A glutamate beside a hydrophobic stretch of helix marked this site on a histidine kinase from Flavobacteriaceae, and the starting nanobody met it with both a tyrosine and a glutamate of its own. All structures and binding effects described here came from computation, not measurement.

Target, possibly a single domain: MTEQPNLSYIHQLSGGDKNFEEKLLIVLKHELPEEITQYRKNLKKKEFDAASSNIHKIKHKISILGLEKSYKVAEAYEDELREGNDDRAREFEEILRTMLAFIQQT

Starting nanobody: QVQLVETGGGLVQPGGSLRLSCTASGFTDSDLSSYWVRQAPGKGLEWLSEIDWDDGSTSYADSVKGRFTISRDNAKNTLYLQMNSLQPDDTAVYFCAKWVYRGGFFGGIEAYWGQGTQVTVSS

Predicted complex (target, then binder):
């Protein structure tokens, strides 16, 4: 996967307003780790409907961080989990790890 | 059109209580994630509490857990923060925020913030 998390979309939303950007980032930095924690718990328990719901929330953060290819993976995985298919779990975990590393450094 | 307005701030003595309200207007969605954030003088923003749009579950920063309670009244489009056992270091401007997530990658997010309400805890 060659795309990287970035702030281009946040800059677009903020119109260059640094205070608005800071407010978006503080919410993102809080919500994303919590949503990932819940996803991992639900996946481990094989609670696939709940894990799919976690992905629904996480994919909004994928979009905010400008990850278009990862968003398409998350959309597919969300649907696949509701059908009992967790084949993409490893691929999705790599996306999550990349996002967590980025927000910790930002 | 879309506005968030915080009210209920003011001066209170240590140990006192205040209830902040955040009234939303111009929103058509009831599924908004809602937050309280504060900024103390000379400090950065501090996330305080969230009420989840999906299941209504709440979460709190450790600094306010057990003293602050977030709630909402969807019929009134109003978010509340009940603040008990206030101390001088709770002095800050308090902001409410709402995020609306649109579907699809390019649908994006709409984020709204109020202007803030001052809370001063002093004897």
């Amino acid at each position: 996967m060659t795309e990287q998390p970035n702030l281009s979309y946040i800059h677009q939303l903020s119109g260059g307003d640094k205070n608005f950007e800071e407010k978006l980032l503080i919410v993102l930095k809080h919500e994303l780790p919590e949503e990932i924690t819940q996803y991992r718990k639900n996946l481990k328990k094989k609670e696939f409907d709940a894990a799919s719901s976690n992905i629904h929330k996480i994919k909004h953060k994928i979009s905010i961080l400008g990850l278009e290819k990862s968003y398409k993976v998350a959309e597919a995985y969300e649907d696949e989990l509701r059908e009992g298919n967790d084949d993409r779990a490893r691929e999705f975990e790599e996306i999550l790890r990349t996002m967590l590393a980025f927000i910790q450094q930002t | 059109q879309v506005q968030l307005v915080e009210t209920g701030g003011g001066l209170v003595q240590p140990g006192g209580s205040l209830r902040l309200s955040c009234t939303a207007s111009g929103f058509t969605d009831s599924d908004l994630s809602s937050y309280w954030v504060r900024q103390a003088p000379g400090k950065g923003l501090e996330w305080l509490s969230e009420i989840d749009w999906d299941d209504g579950s709440t979460s709190y920063a450790d600094s306010v857990k057990g003293r602050f309670t977030i709630s909402r009244d969807n019929a009134k489009n109003t978010l509340y923060l009940q603040m008990n056992s206030l101390q001088p270091d709770d002095t800050a401007v308090y902001f409410c925020a709402k995020w609306v997530y649109r579907g699809g990658f390019f649908g994006g997010i709409e984020a709204y913030w109020g202007q803030g309400t001052q809370v001063t805890v002093s004897s």

Numbering is sequential along each chain, not by an antibody scheme. That target glutamate was Glu31, touched by the binder's Tyr35 and Glu50. The binder's framework residues Leu45, Trp47 and Trp113 lay along the target from Phe20 to His30, while CDR3 reached across to the region from His60 to Tyr71. Each step was made on the best design so far, the parent, and compared with it.

Step 1 put lysine in place of Trp99 and valine in place of Gly104, both in CDR3, and computed binding went down sharply. Trp99 had covered the target's Leu24, Val27, Leu28 and Ile64, whereas Gly104 only grazed its Tyr71. The variant could not be placed reliably, so its contacts were unknown. Burying a charge in that greasy patch was a plausible cause, though the valine may have contributed.

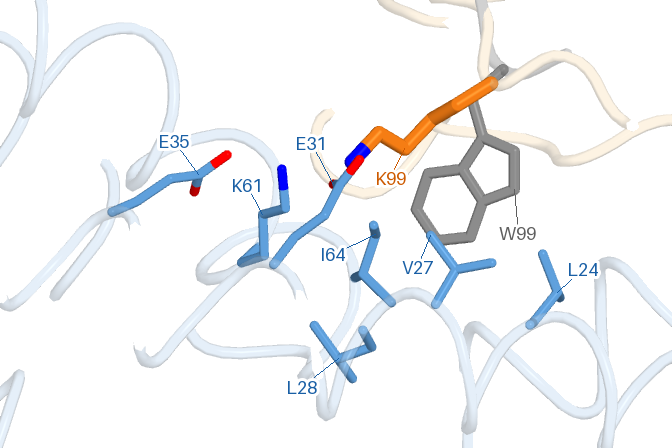
Lysine (orange) in place of Trp99 (gray), overlaid on the parent's pose, with target residues in blue, including Leu24, Val27, Leu28 and Ile64. These views use one predicted model apiece and draw its polar contacts as dashes; the discussion ignores those that don't recur across predictions.

Step 2 combined glycine in place of Trp53, glutamate in place of Asp54 and isoleucine in place of Trp99. The set was predicted to improve binding and became the parent. The CDR2 positions, 53 and 54, had no lasting target contact before or after. Ile99 kept only the target's Val27, while the binder's Tyr101 gained contact with target Ile64. A smaller hydrophobe may have let that tyrosine settle in, but no substitution was tested alone.

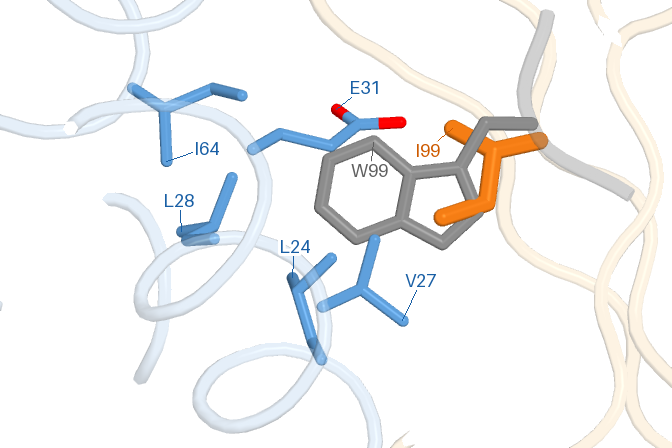
Isoleucine in place of Trp99, with target Leu24, Val27, Leu28, Glu31 and Ile64.

Proline in place of Phe106, step 3, was computed to be favorable and was kept. The phenylalanine had merely brushed the target's Glu68, and proline did no more with its Ser63. Around it, however, the binder's Gly104 and Gly107 gained backbone hydrogen bonds to that serine as Phe105 lost one. Proline restricts the backbone, so it probably helped by shaping CDR3.

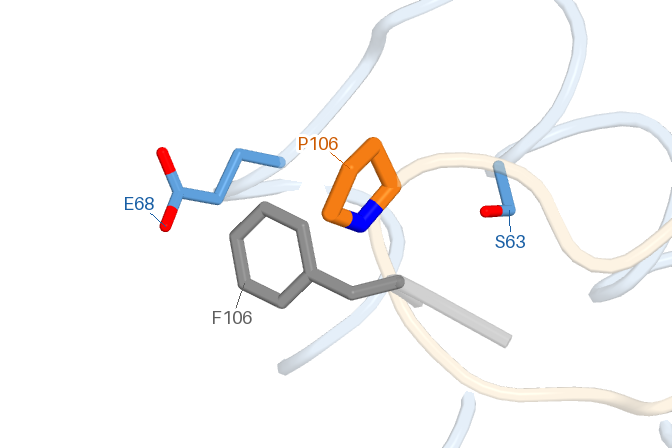
Proline in place of Phe106, near target Ser63 and Glu68.

Step 4, isoleucine in place of Phe105, gave a large predicted loss. This CDR3 ring had rested against the target's Ser63, Gly66, Leu67, Glu68 and Tyr71, and isoleucine reached only Glu68 and Tyr71. The binder's Tyr101 also lost its hydrogen bond to target Lys61. Apparently a branched side chain could not cover the surface that a broad, flat ring did.

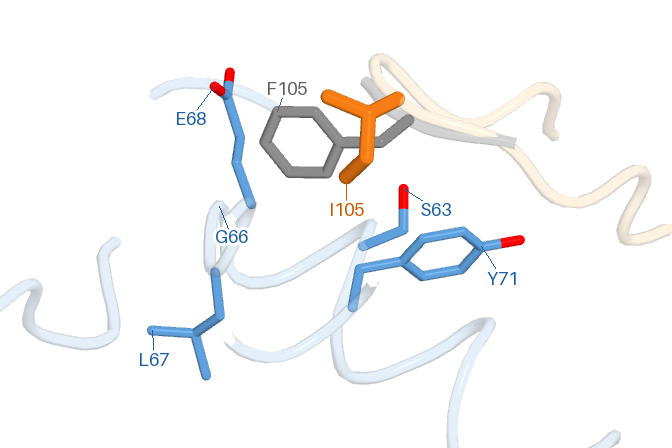
Isoleucine in place of Phe105, with target Ser63, Gly66, Leu67, Glu68 and Tyr71.

In step 5, asparagine in place of Ser33 and leucine in place of Ile109 were together predicted to be beneficial, and both were carried forward. Position 33, in CDR1, made no stable contact in either form. In CDR3, Leu109 preserved the backbone hydrogen bond to the target's Tyr9 and the packing against its Tyr9, Leu24 and Ile64, and added Leu13. That reach may have helped, but the pair's effects could not be separated here.

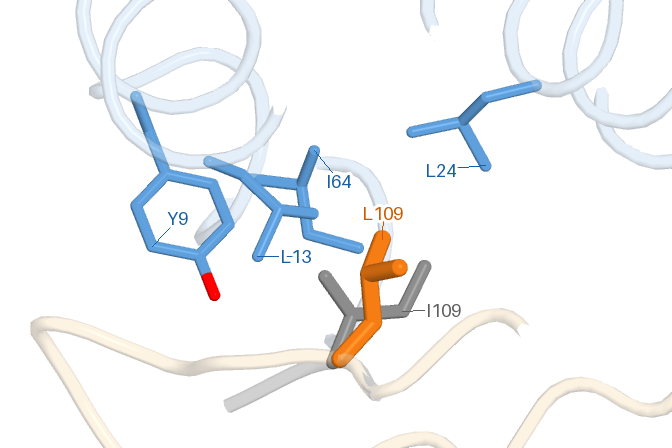
Leucine in place of Ile109, among target Tyr9, Leu13, Leu24 and Ile64.

Step 6 tried glycine in place of Arg102, which was predicted to be neutral, so the parent stayed. This CDR3 arginine had hardly met the target's His60, and glycine formed a backbone hydrogen bond to it. The long, charged side chain seemed to contribute little.

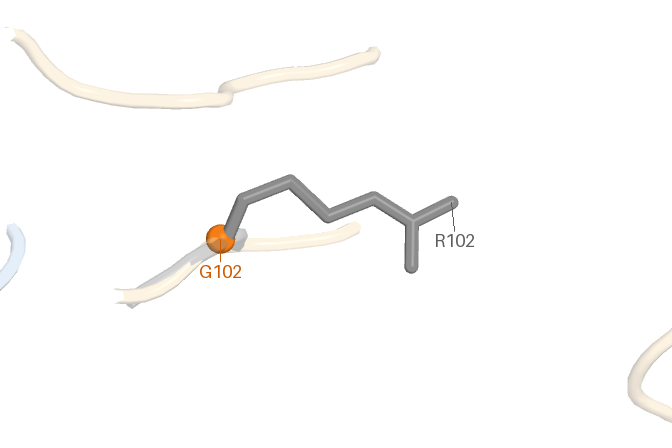
Glycine in place of Arg102, with no target residue near enough to draw.

With arginine in place of Tyr35 in step 7, computed binding went down steeply. The CDR1 tyrosine had lain against the target's Val27 and Glu31 and hydrogen-bonded to the latter. Arginine kept the valine contact and formed a salt bridge with the glutamate but no longer packed against it, and the binder's Leu45 lost target Ile26. Charge pairing evidently did not make up for the ring's fit.

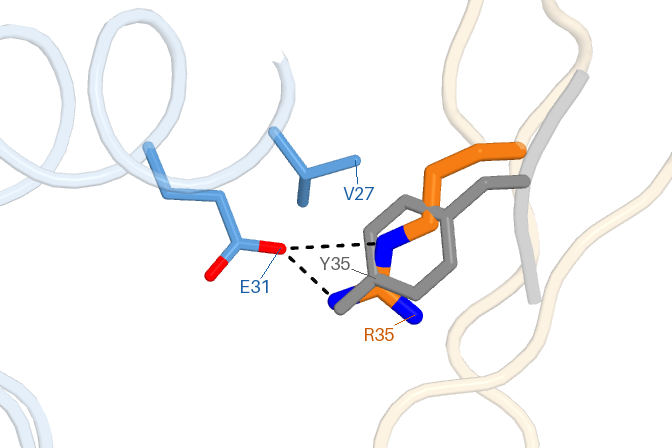
Arginine in place of Tyr35, beside target Val27 and Glu31.

Step 8, serine in place of Glu50, brought a predicted gain and a new parent. The CDR2 glutamate had pressed against the target's Glu31, putting negative charges close together, while serine made no persistent contact. Relief of that repulsion was the likely benefit, at least in this parent.

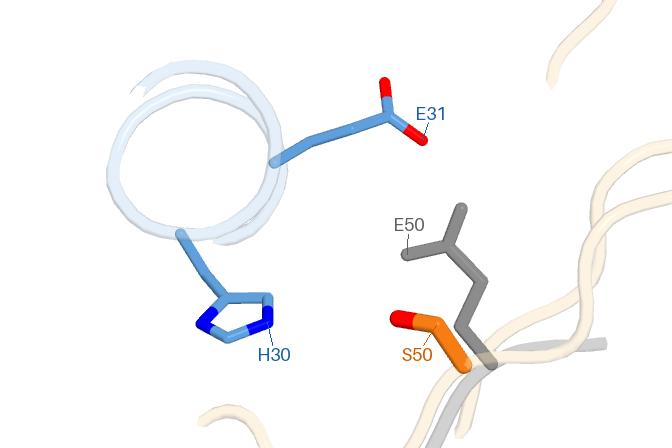
Serine in place of Glu50, near target His30 and Glu31.

Leucine in place of Tyr35, step 9, was computed to be unfavorable. Leucine only skimmed the target's Val27 and gave up both the packing and the hydrogen bond with its Glu31. Elsewhere, binder Asp55 lost a salt bridge to target Lys57, and binder Tyr101 lost target Leu28. Taken with the arginine result, this suggested that the position needed tyrosine's combination of ring and hydroxyl.

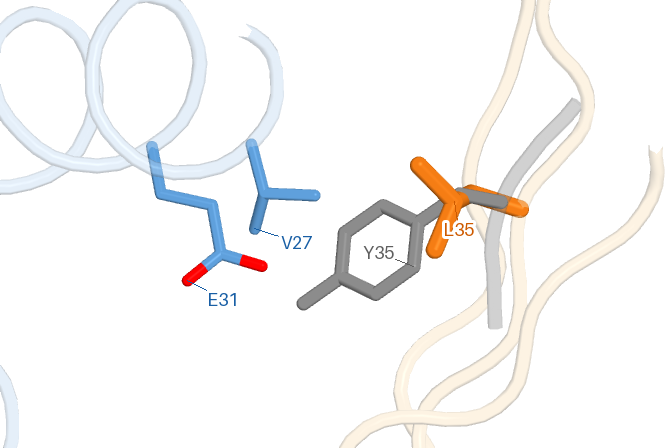
Leucine in place of Tyr35, beside target Val27 and Glu31.

Step 10 put alanine in place of Leu32 and glutamate in place of Ser50. Computed binding went up, and the pair was adopted. Position 32, in CDR1, had no steady hold on the target either way, and Glu50 returned to its like-charge contact with target Glu31. The binder's Asn33 now hydrogen-bonded to Glu31, while its Asp55 lost the bridge to target Lys57. Since removing Glu50 alone had helped, the alanine may have repositioned CDR1 enough to outweigh or ease the repulsion.

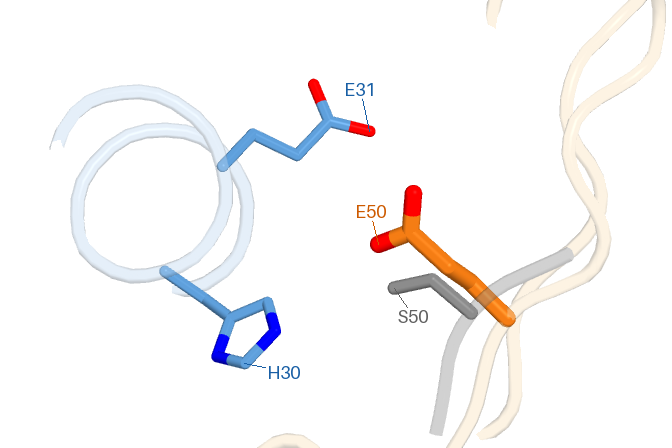
Glutamate in place of Ser50, near target His30 and Glu31.

Step 11 changed CDR3 with histidine in place of Tyr101, valine in place of Gly104 and aspartate in place of Ala111, and was predicted to be strongly deleterious. Tyr101 had packed against the target's Leu28, Glu31, His60, Lys61 and Ile64; histidine hydrogen-bonded to Glu31 and Lys61 but packed only against His60. Val104 lost the backbone hydrogen bond to target Tyr71, and Asp111 brought a charge against the target's hydrophobic Phe20 and Leu24. Any of these could have been costly.

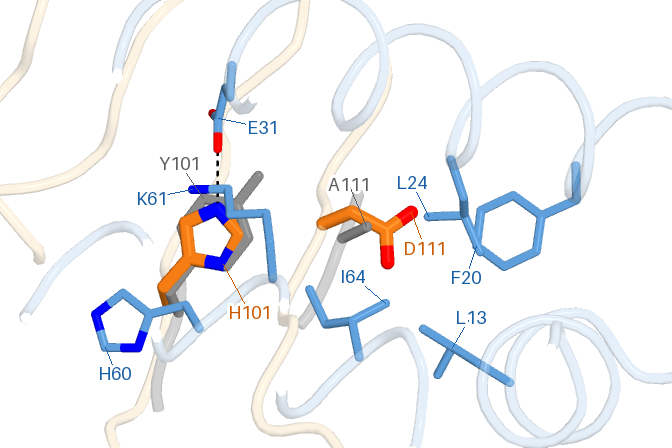
Histidine in place of Tyr101 and aspartate in place of Ala111, with target residues including Phe20, Leu24, Glu31, His60 and Lys61.

Valine in place of Ile99, tryptophan in place of Leu109 and methionine in place of Ala111 made up step 12, a large predicted loss. Val99 let go of target Val27. Trp109 spread over the target's Leu24, Val27, Leu28, His60, Lys61 and Ile64 but abandoned its Tyr9 and Leu13, while Met111 added target Lys23 and Leu24. The binder's Tyr101 stopped packing against target Leu28 and Glu31, so the bulky tryptophan may have crowded it, though the blame could not be divided.

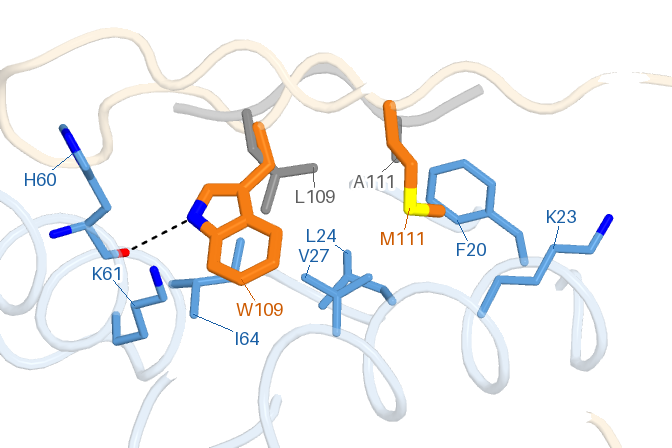
Tryptophan in place of Leu109 and methionine in place of Ala111, with target residues including Phe20, Leu24, His60 and Ile64.

Step 13, alanine in place of both Gly107 and Gly108, left computed binding about level and was not kept. Ala107 traded backbone hydrogen bonds to the target's Tyr9 and Ser63 for packing against those residues and Ile64. Position 108 remained at the fringe of target Tyr9. The new packing may have roughly paid for the lost bonds.

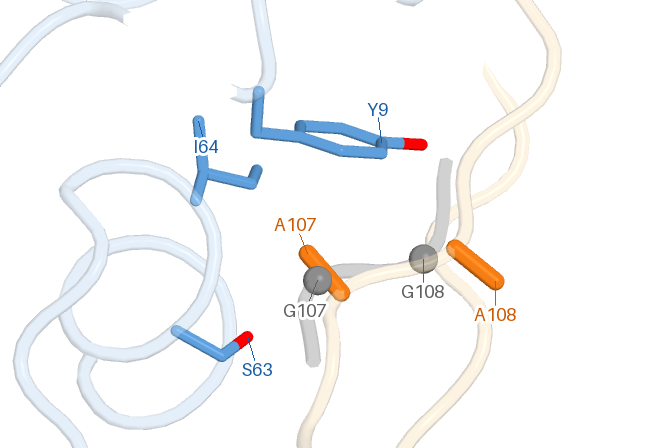
Alanines in place of Gly107 and Gly108, near target Tyr9, Ser63 and Ile64.

Methionine in place of Gly108, step 14, was predicted to be neutral, leaving the parent unchanged. Even this long side chain only grazed the target's Tyr9 and Ile64, so the position appeared to offer room but little to grip. Backbone hydrogen bonds from the binder's Arg102 and Gly107 to target His60 and Ser63, respectively, disappeared without evident cost.

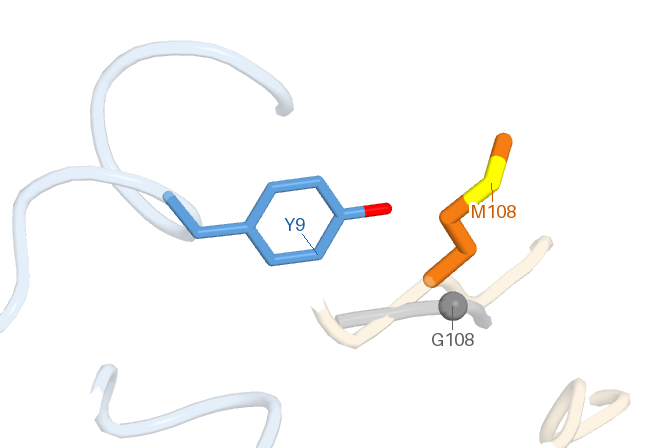
Methionine in place of Gly108, near target Tyr9.

Step 15 introduced glutamate in place of Arg102, serine in place of Pro106 and methionine in place of Gly107, and was predicted to impair binding. Positions 102 and 106 kept their contacts, but Met107 lost the backbone hydrogen bonds to the target's Tyr9 and Ser63. Another bond to that serine shifted from the binder's Gly104 to Phe105. Removing proline and glycine together plausibly altered the CDR3 turn, although the charge reversal could also have mattered.

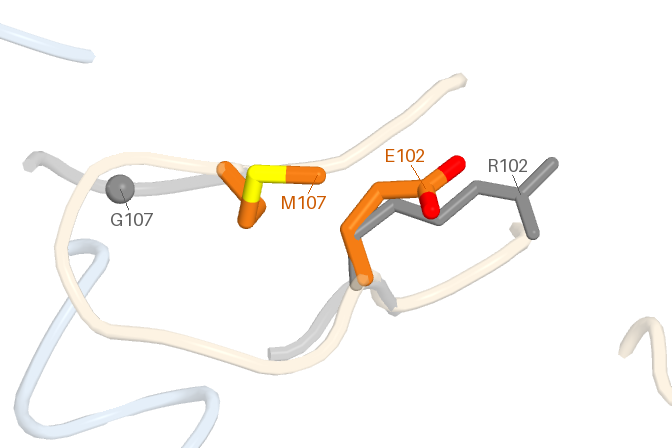
Methionine in place of Gly107 and glutamate in place of Arg102, with the parent overlaid on the new pose and no target residue close enough to show.

In step 16, isoleucine in place of Leu109 produced no clear predicted change, and leucine stayed. Isoleucine lost the target's Leu13 but held its Tyr9, Leu24 and Ile64, including the backbone hydrogen bond. The Leu13 contact therefore looked dispensable here, a reason not to credit leucine alone for step 5.

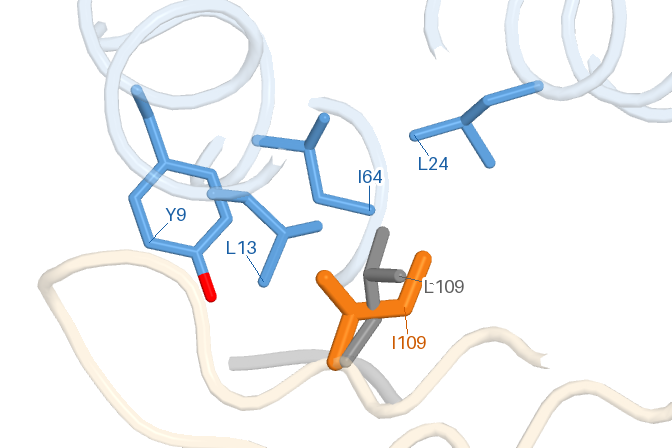
Isoleucine in place of Leu109, among target Tyr9, Leu13, Leu24 and Ile64.

Step 17 paired arginine in place of Glu50 with tryptophan in place of Ala111 and was computed to be unfavorable. Arg50 removed the like-charge pairing and formed a salt bridge with target Glu34, while Trp111 extended from the target's Phe20 to its Lys23, Leu24 and Val27. Those contacts did not explain the loss. The added bulk may have disturbed others, since the binder's Phe95 lost target Lys23 and its Tyr101 lost target Leu28.

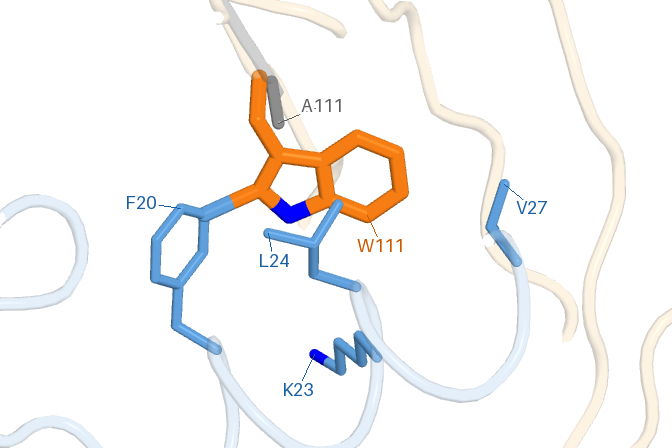
Tryptophan in place of Ala111, with target Phe20, Lys23, Leu24 and Val27.

Histidine in place of Tyr101 and serine in place of Gly103, step 18, were predicted to impair binding severely. His101 retained only the target's His60, losing Leu28, Lys61, Ile64 and all contact with Glu31. Position 103 stayed on the margin of the interface. As in step 11, the missing tyrosine was a natural suspect, although histidine was never tried alone.

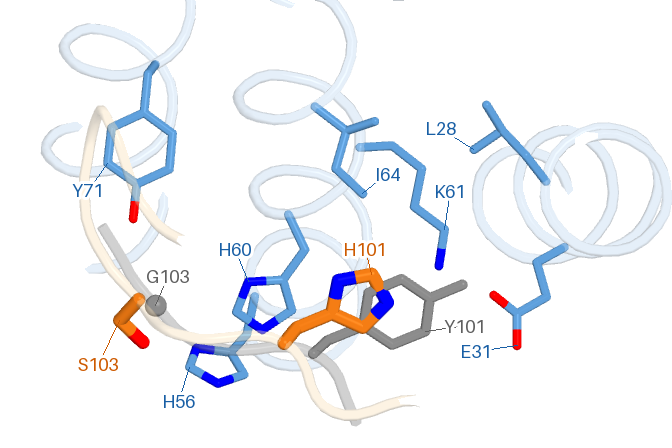
Histidine in place of Tyr101 and serine in place of Gly103, with target residues including Leu28, Glu31, His60, Lys61 and Ile64.

The best design overall came from step 10, with a confidently modelled interface and a large predicted gain over the start. It carried Ala32, Asn33, Gly53, Glu54, Ile99, Pro106 and Leu109, with position 50 back at glutamate.

Final nanobody: QVQLVETGGGLVQPGGSLRLSCTASGFTDSDANSYWVRQAPGKGLEWLSEIDGEDGSTSYADSVKGRFTISRDNAKNTLYLQMNSLQPDDTAVYFCAKIVYRGGFPGGLEAYWGQGTQVTVSS

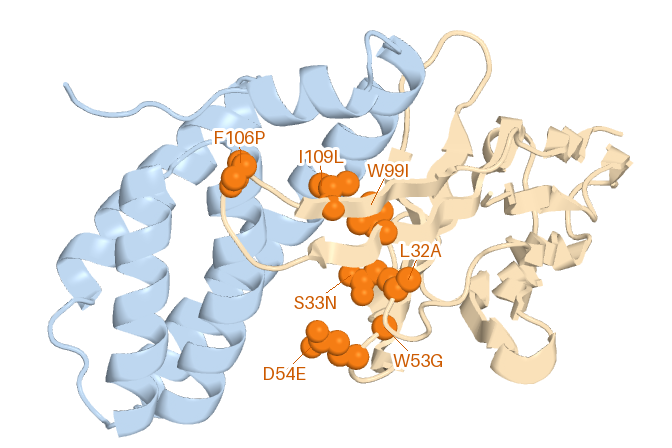
The final complex, with the target pale blue, the binder pale orange and side chains that differ from the start as orange spheres.

For this target, the predictions favored a binder anchored by aromatic side chains: Tyr35 against the target's Val27 and Glu31, Phe105 across its Ser63 to Tyr71 region and, on less direct evidence, Tyr101 spanning its Leu28, Glu31, His60, Lys61 and Ile64. Around those rings they favored medium aliphatic residues at binder positions 99 and 109, a small Ala111, and Pro106 in a turn whose backbone bonded to target Ser63. Neutral hydrogen-bond donors, the binder's Tyr35 and Asn33, suited target Glu31, while the preference at binder position 50 remained unsettled. The binder's framework contacts through Leu45, Trp47 and Trp113, and its Asp52 salt bridge to target Lys57, were present in both the starting and final designs, but those residues were never varied.

Binder positions 102 and 108 tolerated the changes tried alone. The predictions argued against replacing the anchoring rings, and against combinations that put charge at 99 or 111 or tryptophan at 109 or 111. New salt bridges and broader packing brought no predicted gain when they came at the expense of the aromatic contacts.